The target is a sulfurtransferase from Entomoplasmatales.

Target sequence: MKDFVSNKDFKKMIKNGWIAVDVRTVYELSFLTKIQEAINCPYPDIIKNMDKLFPDKDSKLIFFCNAGNRSGLVARTYRHQGYKNAYFLQNGIEGLENNF

Starting binder: SEEIFRKAAETPDGKKFVAALKKHPKMQKLKDRLPEIFAKVAAGEKSEEVKAFVLALYDLIDAGFEPARKFAEMVFN

In silico complex, binder last:
């Protein structure tokens, strides 16, 4: 099953109520561009605290980081734990051209 | 502080990190300016060269390169 989304799908899904989750560290975000619509839940705490952060396993979640490595691991881990609507942004924020 | 960055860079793992950083595509035009970039990062400055450094650092961390992870622990904690 496909666990990633394209830039176009990412933007469309956010407009349709999907939760964008930035899994980058607070520290790196002090230097890097944020997506204003996204919440920040850093890796690895996003995995350690998944039940607490997202108790509804039907939550519509799109994880992202700089290039997709951390967020891909997060999405796969969430799916293994029953979050069927967990995706990651295929090439991270570096692939996005503009804000929504 | 800037001194923490310099001390971290002089450790055995820090030397490995700096060598890898100088070869990273995002750092090609910046490789000879690392002391200046360290000072800017320590000061919290937001600039294109600081962004390039942070992106290169996390590219290396995400690739599993332990010297980069250790460097970040020393200077950002």
């Amino acid at each position: 099953m496909k666990d990633f989304v394209s830039n176009k799908d990412f933007k469309k899904m956010i407009k349709n109520g999907w939760i964008a989750v930035d899994v980058r560290t607070v520290y790196e975000l002090s230097f890097l561009t944020k997506i204003q619509e996204a919440i920040n839940c850093p890796y690895p705490d996003i995995i350690k605290n998944m039940d607490k952060l997202f108790p509804d396993k039907d939550s519509k979640l799109i994880f992202f980081c700089n290039a997709g490595n951390r967020s891909g691991l997060v999405a796969r881990t969430y799916r293994h734990q029953g979050y069927k609507n967990a995706y990651f942004l295929q090439n991270g924020i570096e692939g996005l051209e503009n804000n929504f | 502080s800037e001194e923490i960055f310099r001390k971290a860079a002089e450790t055995p793992d820090g030397k490995k990190f700096v060598a890898a950083l100088k070869k990273h595509p995002k750092m090609q035009k910046l490789k000879d300016r690392l002391p200046e970039i360290f000072a800017k990062v320590a000061a919290g400055e937001k600039s294109e060269e600081v962004k390039a450094f942070v992106l290169a650092l996390y590219d290396l961390i995400d690739a599993g390169f332990e010297p980069a992870r250790k460097f970040a622990e020393m200077v950002f904690n």

Nothing here was measured: every structure and every effect on binding is a computed prediction.

## Mutant 1

E45A+F76Y was predicted to underperform the starting design, the running best at this stage. The binder's loop residue E45 had only grazed target F31, while F76, near the binder's C-terminus, had rested against target Y27. Alanine removed a charge and tyrosine added a polar hydroxyl, but the mutant could not be placed reliably on the target, so neither replacement could be singled out.

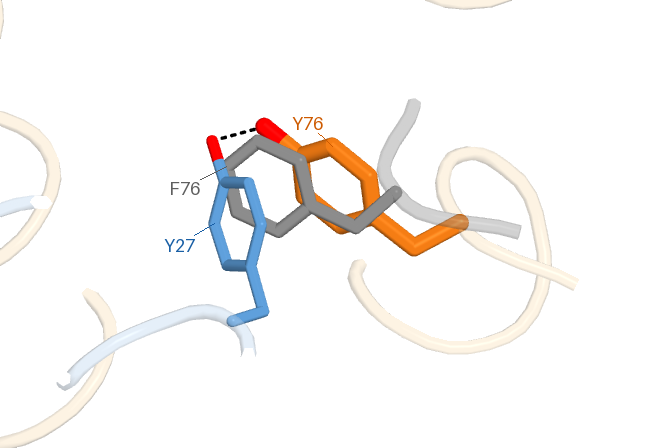
F76Y beside target Y27, with the old side chain in gray, the new one in orange and the target in blue. Here and below, any dashes link polar atoms that lie close in one sampled model; the description keeps to bonds found in a majority of the models.

## Mutant 2

V50M+F76Y made for a worse binder in the prediction. V50, in the binder's fourth helix, had made a hydrophobic contact with target F31. Methionine is also nonpolar, but longer and more flexible. The new binding geometry was uncertain, and since both mutants so far shared F76Y, the methionine was not necessarily responsible.

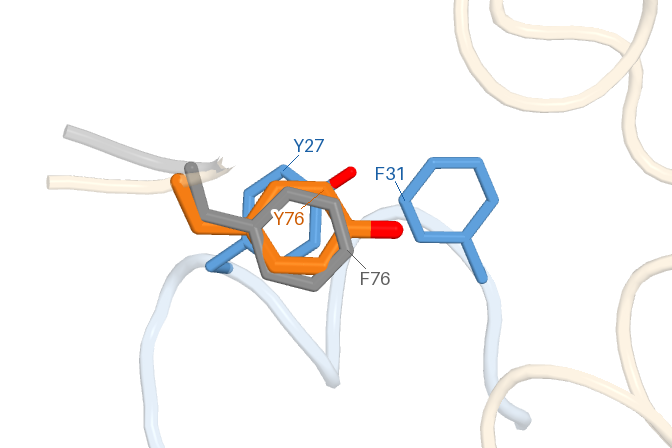
F76Y laid onto the earlier design's pose, with target Y27 and F31.

## Mutant 3

With V41W+D62M, the binder was expected to bind less strongly. V41, in its third helix, had leaned on target F31, and D62, in the fourth, had formed a salt bridge with target R70. No dependable complex emerged. Tryptophan may have been too bulky, and uncharged methionine could not have kept the salt bridge.

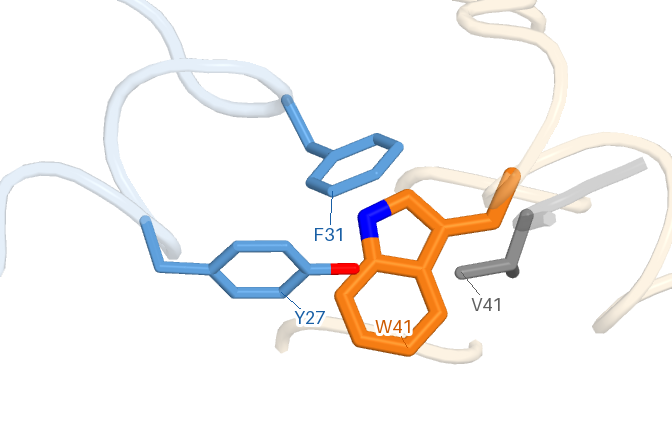
V41W laid onto the earlier design's pose, with target Y27 and F31.

## Mutant 4

L55I+Y58F lowered the computed affinity. In the binder's fourth helix, L55 had sat against target L32 and N66, while Y58 had hydrogen-bonded to target T25 and touched E28. Isoleucine branches closer to the backbone than leucine, and phenylalanine lacks tyrosine's hydroxyl. Either could have mattered, as the mutant's contacts remained unresolved.

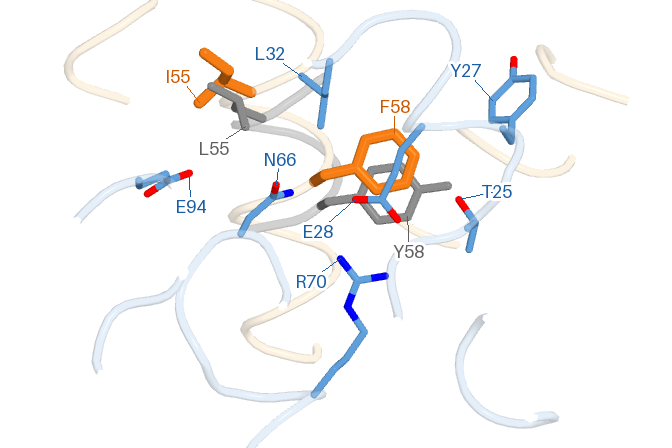
Y58F and L55I among target T25, Y27, E28, L32 and N66.

## Mutant 5

The mutant E45P+V54F+D62E+F76L fell short of the running best in predicted binding, and had no well-defined position on the target. The binder's V54 had nestled among target E28, F31 and L32, where a phenyl ring may have been too large. Proline also constrained the loop near target F31, glutamate lengthened the acid facing R70, and leucine replaced the ring beside Y27.

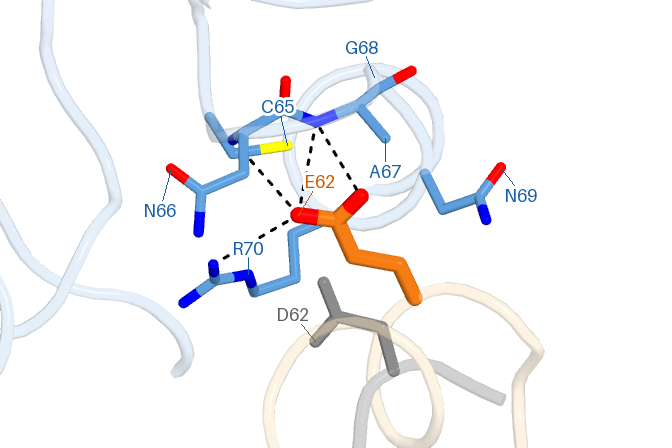
D62E near target N66, N69 and R70.

## Mutant 6

K51R+Y58F gave a better predicted binder and became the running best. K51, in the binder's fourth helix, had only brushed target F31, L32 and T33. Arginine lay against L32 and formed a salt bridge with target E97, plausibly helped by its long reach and broad charged tip.

The binder's F58 gave up the hydrogen bond to target T25, kept contact with E28 and gained Y27. That bond was evidently dispensable here, which cast suspicion on L55I in mutant 4, although R51 may simply have compensated for its loss.

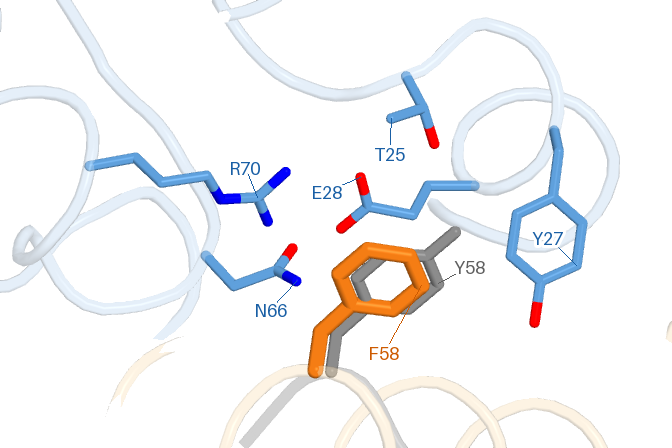
Y58F with target T25, Y27, E28, N66 and R70.

## Mutant 7

Carrying V41I+D62T, the binder was predicted to hold the target far less strongly. Isoleucine added only a little bulk beside target F31, whereas threonine removed the charge that had paired with target R70. The lost salt bridge seemed the likelier cause, but there was no trustworthy model of the complex to confirm it.

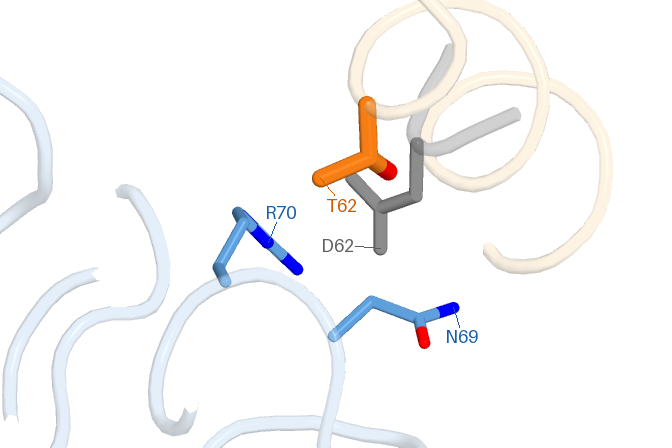
D62T beside target N69 and R70.

## Mutant 8

R51A+F58L+D62E+F76W sharply reduced the modelled affinity and left the binding mode unclear. Alanine could not make the binder's salt bridge to target E97, and leucine removed the flat ring that had met target Y27 and E28. Tryptophan added bulk near Y27. Glutamate kept the charge facing R70, though perhaps not the geometry.

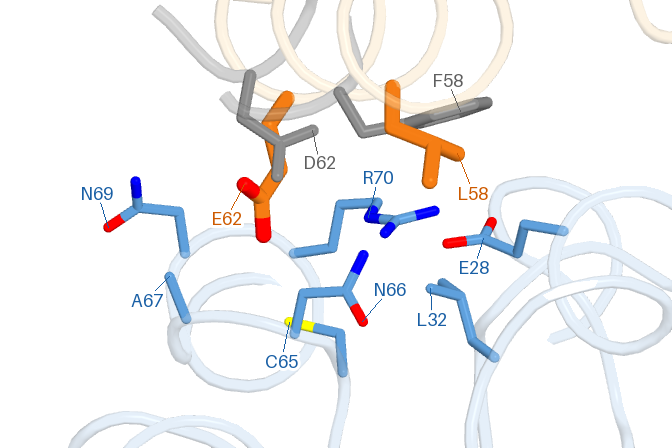
D62E and F58L with target E28, L32, N66, N69 and R70.

## Mutant 9

L55Q+L57Y was computed to perform far below the running best, with no settled placement. The binder's L55 had been touching target L32, N66 and E94, and polar glutamine probably suited L32 poorly. L57, in the same helix, had no consistent target contact, so any harm from tyrosine may have come through the binder's own fold.

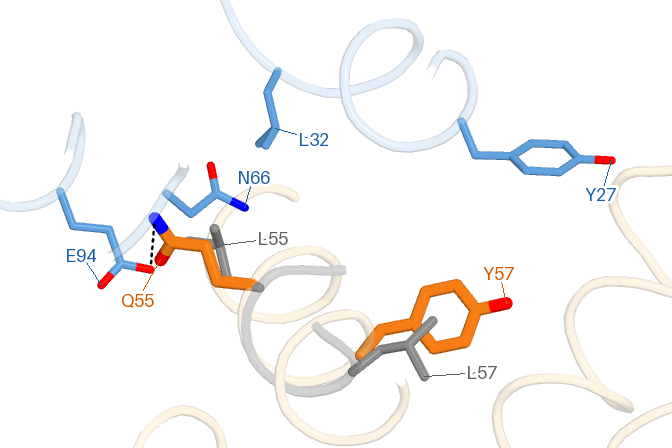
L55Q and L57Y with target Y27, L32, N66 and E94.

## Mutant 10

K26P+V50I+F58A+F76K made for a weaker predicted binder. Proline removed the charge with which the binder's loop residue K26 had paired with target E94. Alanine stripped away the ring against target Y27 and E28, lysine replaced another ring beside Y27, and isoleucine added bulk near F31. The complex was too uncertain to separate these effects.

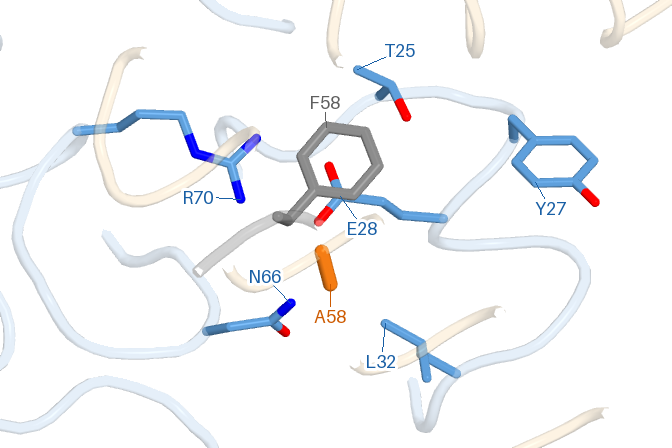
F58A with target T25, Y27, E28 and R70.

## Mutant 11

With L57I+F76L, the binder was expected to bind much less strongly, and its orientation was unresolved. Both replacements were chemically mild, and only the binder's F76 had steadily touched the target, at Y27. The contacts did not explain so large a drop. As in mutant 9, replacing L57 may have disturbed the binder's internal packing.

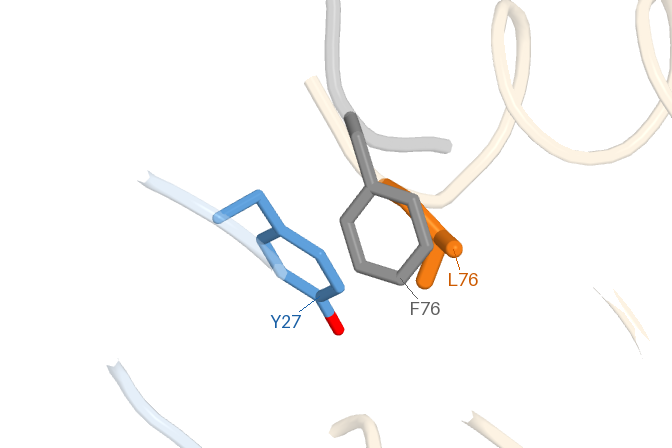
F76L beside target Y27.

## Mutant 12

K26R+E45D+K46N+L57F brought a large fall in predicted affinity and no credible complex. Arginine preserved the charge facing target E94, and the binder's loop residues E45 and K46 had only skimmed the target around F31. This was the third steep decline involving binder L57, which strengthened the case for a structural role without proving it.

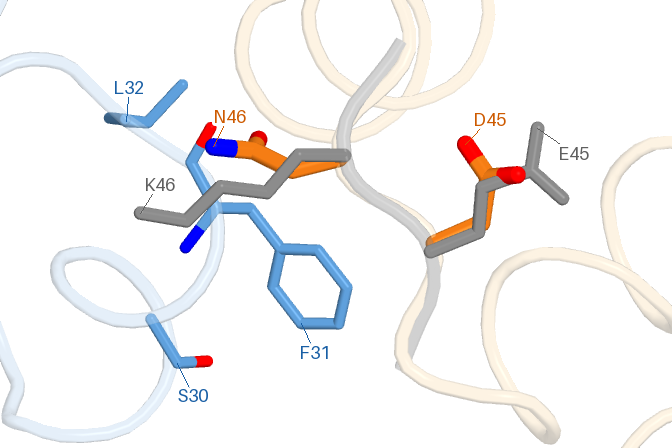
K46N and E45D laid onto the earlier design's pose, with target S30, F31 and L32.

## Mutant 13

In the prediction, E45D+F76K performed about like the running best, which stayed in place. The binder's D45 grazed target F31 as glutamate had. K76 lost the contact with target Y27, while binder K46 gained a hydrogen bond to the backbone of target S30. Either these changes offset each other or the ring at position 76 had contributed little. Both replacements now looked less likely to explain the earlier declines.

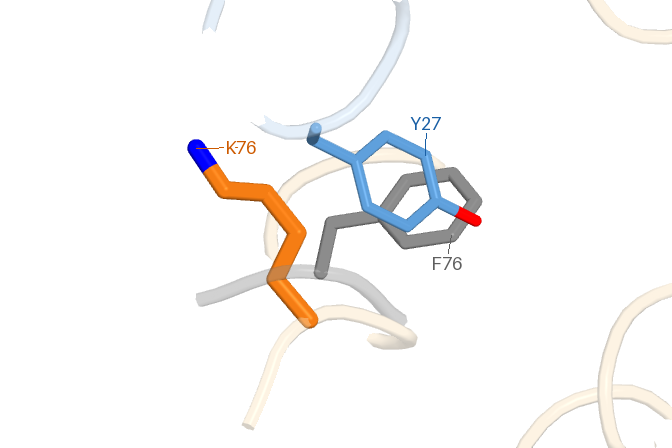
F76K near target Y27.

## Mutant 14

V41N+L55Y+M74Q+F76V made for a far better predicted binder and became the running best. The binder's N41 kept valine's contact with target F31 and also touched and hydrogen-bonded to Y27, as its small polar amide allowed. Y55 met target L32, N66 and E94 as leucine had, and its ring and hydroxyl may have suited that partly polar patch better.

Binder V76 retained contact with target Y27, and Q74, in the fifth helix, stayed off the interface like the methionine before it. Elsewhere, binder V54 gained contact with Y27, while R51 lost its salt bridge to target E97. No single replacement could be credited with the gain.

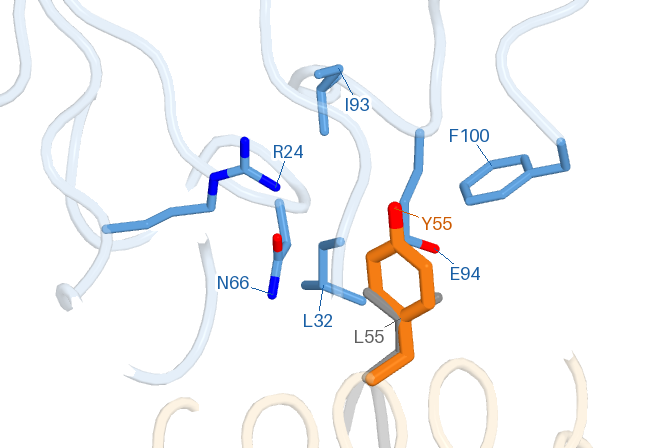
L55Y among target R24, L32, N66, I93, E94 and F100.

## Mutant 15

With V50F+V54T+D59Y+V76I, predicted binding was far weaker and the docking ambiguous. Threonine put a hydroxyl into the binder's snug contact with target Y27, E28, F31 and L32, and phenylalanine may have crowded F31. Isoleucine added slight bulk near Y27. Tyrosine removed a likely repulsion between binder D59 and target E94, but any benefit was hidden in this combination.

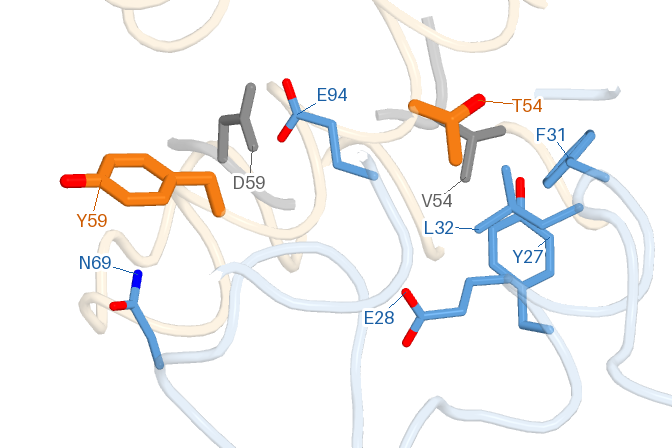
V54T and D59Y with target Y27, E28, F31, L32, N69 and E94.

## Mutant 16

E45Q+V50M+F53I+Y55K cut the computed affinity steeply, leaving no reliable arrangement to inspect. Lysine might have complemented target E94, but it gave up the ring that had covered L32 and N66. Methionine again replaced the compact valine against target F31. The binder's E45 and F53 had made only glancing contacts, though F53 may have helped support the fold.

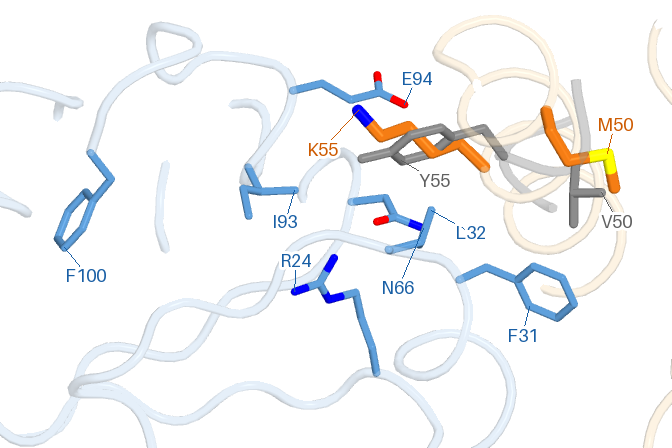
Y55K and V50M with target F31, L32, N66, I93 and E94.

## Mutant 17

H24S+A43K was predicted to outperform the running best and took its place. Neither binder position, 24 in a loop or 43 in the third helix, touched the target consistently before or after. However, binder R51 regained its salt bridge with target E97. The effect was presumably indirect, perhaps a small shift in the binder's shape or charge distribution.

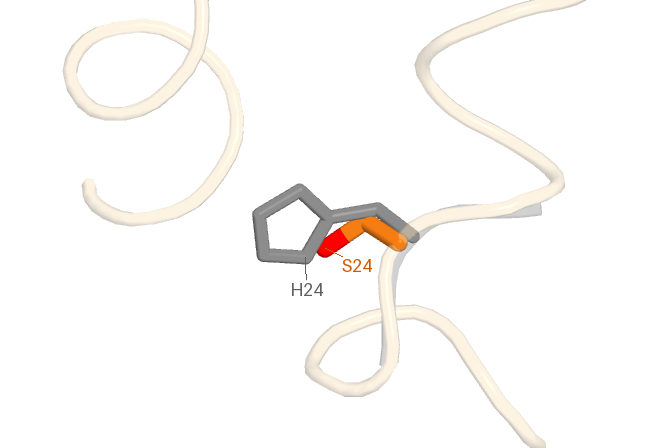
H24S, with no target residue close enough to be drawn.

## What this target wants

The best design overall was mutant 17, which carried H24S+V41N+A43K+K51R+L55Y+Y58F+M74Q+F76V and was predicted to bind far better than the starting binder, with a well-defined interface.

Final binder: SEEIFRKAAETPDGKKFVAALKKSPKMQKLKDRLPEIFAKNAKGEKSEEVRAFVYALFDLIDAGFEPARKFAEQVVN

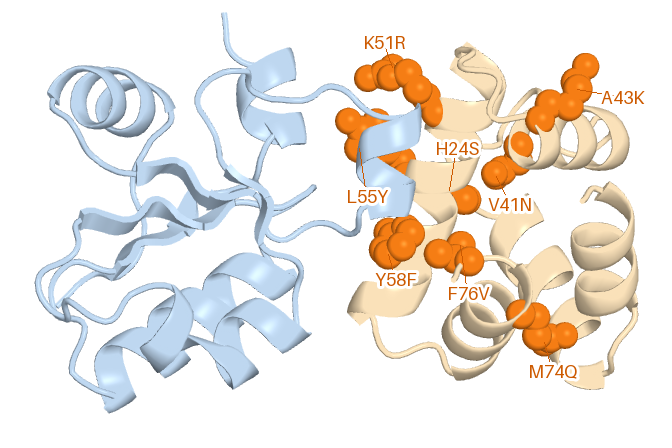
The final complex, with the target in pale blue, the binder in pale orange and the side chains that differ from the start as orange spheres.

The predictions favored an interface built mainly on the binder's fourth helix, covering target Y27, F31 and L32. They favored compact valines at binder positions 50 and 54, phenylalanine at 58 against target T25, Y27, E28 and R70, and tyrosine at 55 against target L32, N66 and E94. From the third helix, a small hydrogen-bonding side chain, N41, suited target Y27. Binder position 76 did not need a ring.

Around that center, the favored design paired opposite charges: binder K26 with target E94, R51 with E97, and D62 with R70. Binder D59 remained close to the like-charged E94, and whether replacing it alone would help was untested.

The predictions argued against larger side chains at binder positions 50 and 54, against shrinking F58, and against replacing D62, even with glutamate. They also favored leaving L57 alone, although it made no steady target contact. Every mutant combined several replacements, so these preferences are inferences from the overall pattern.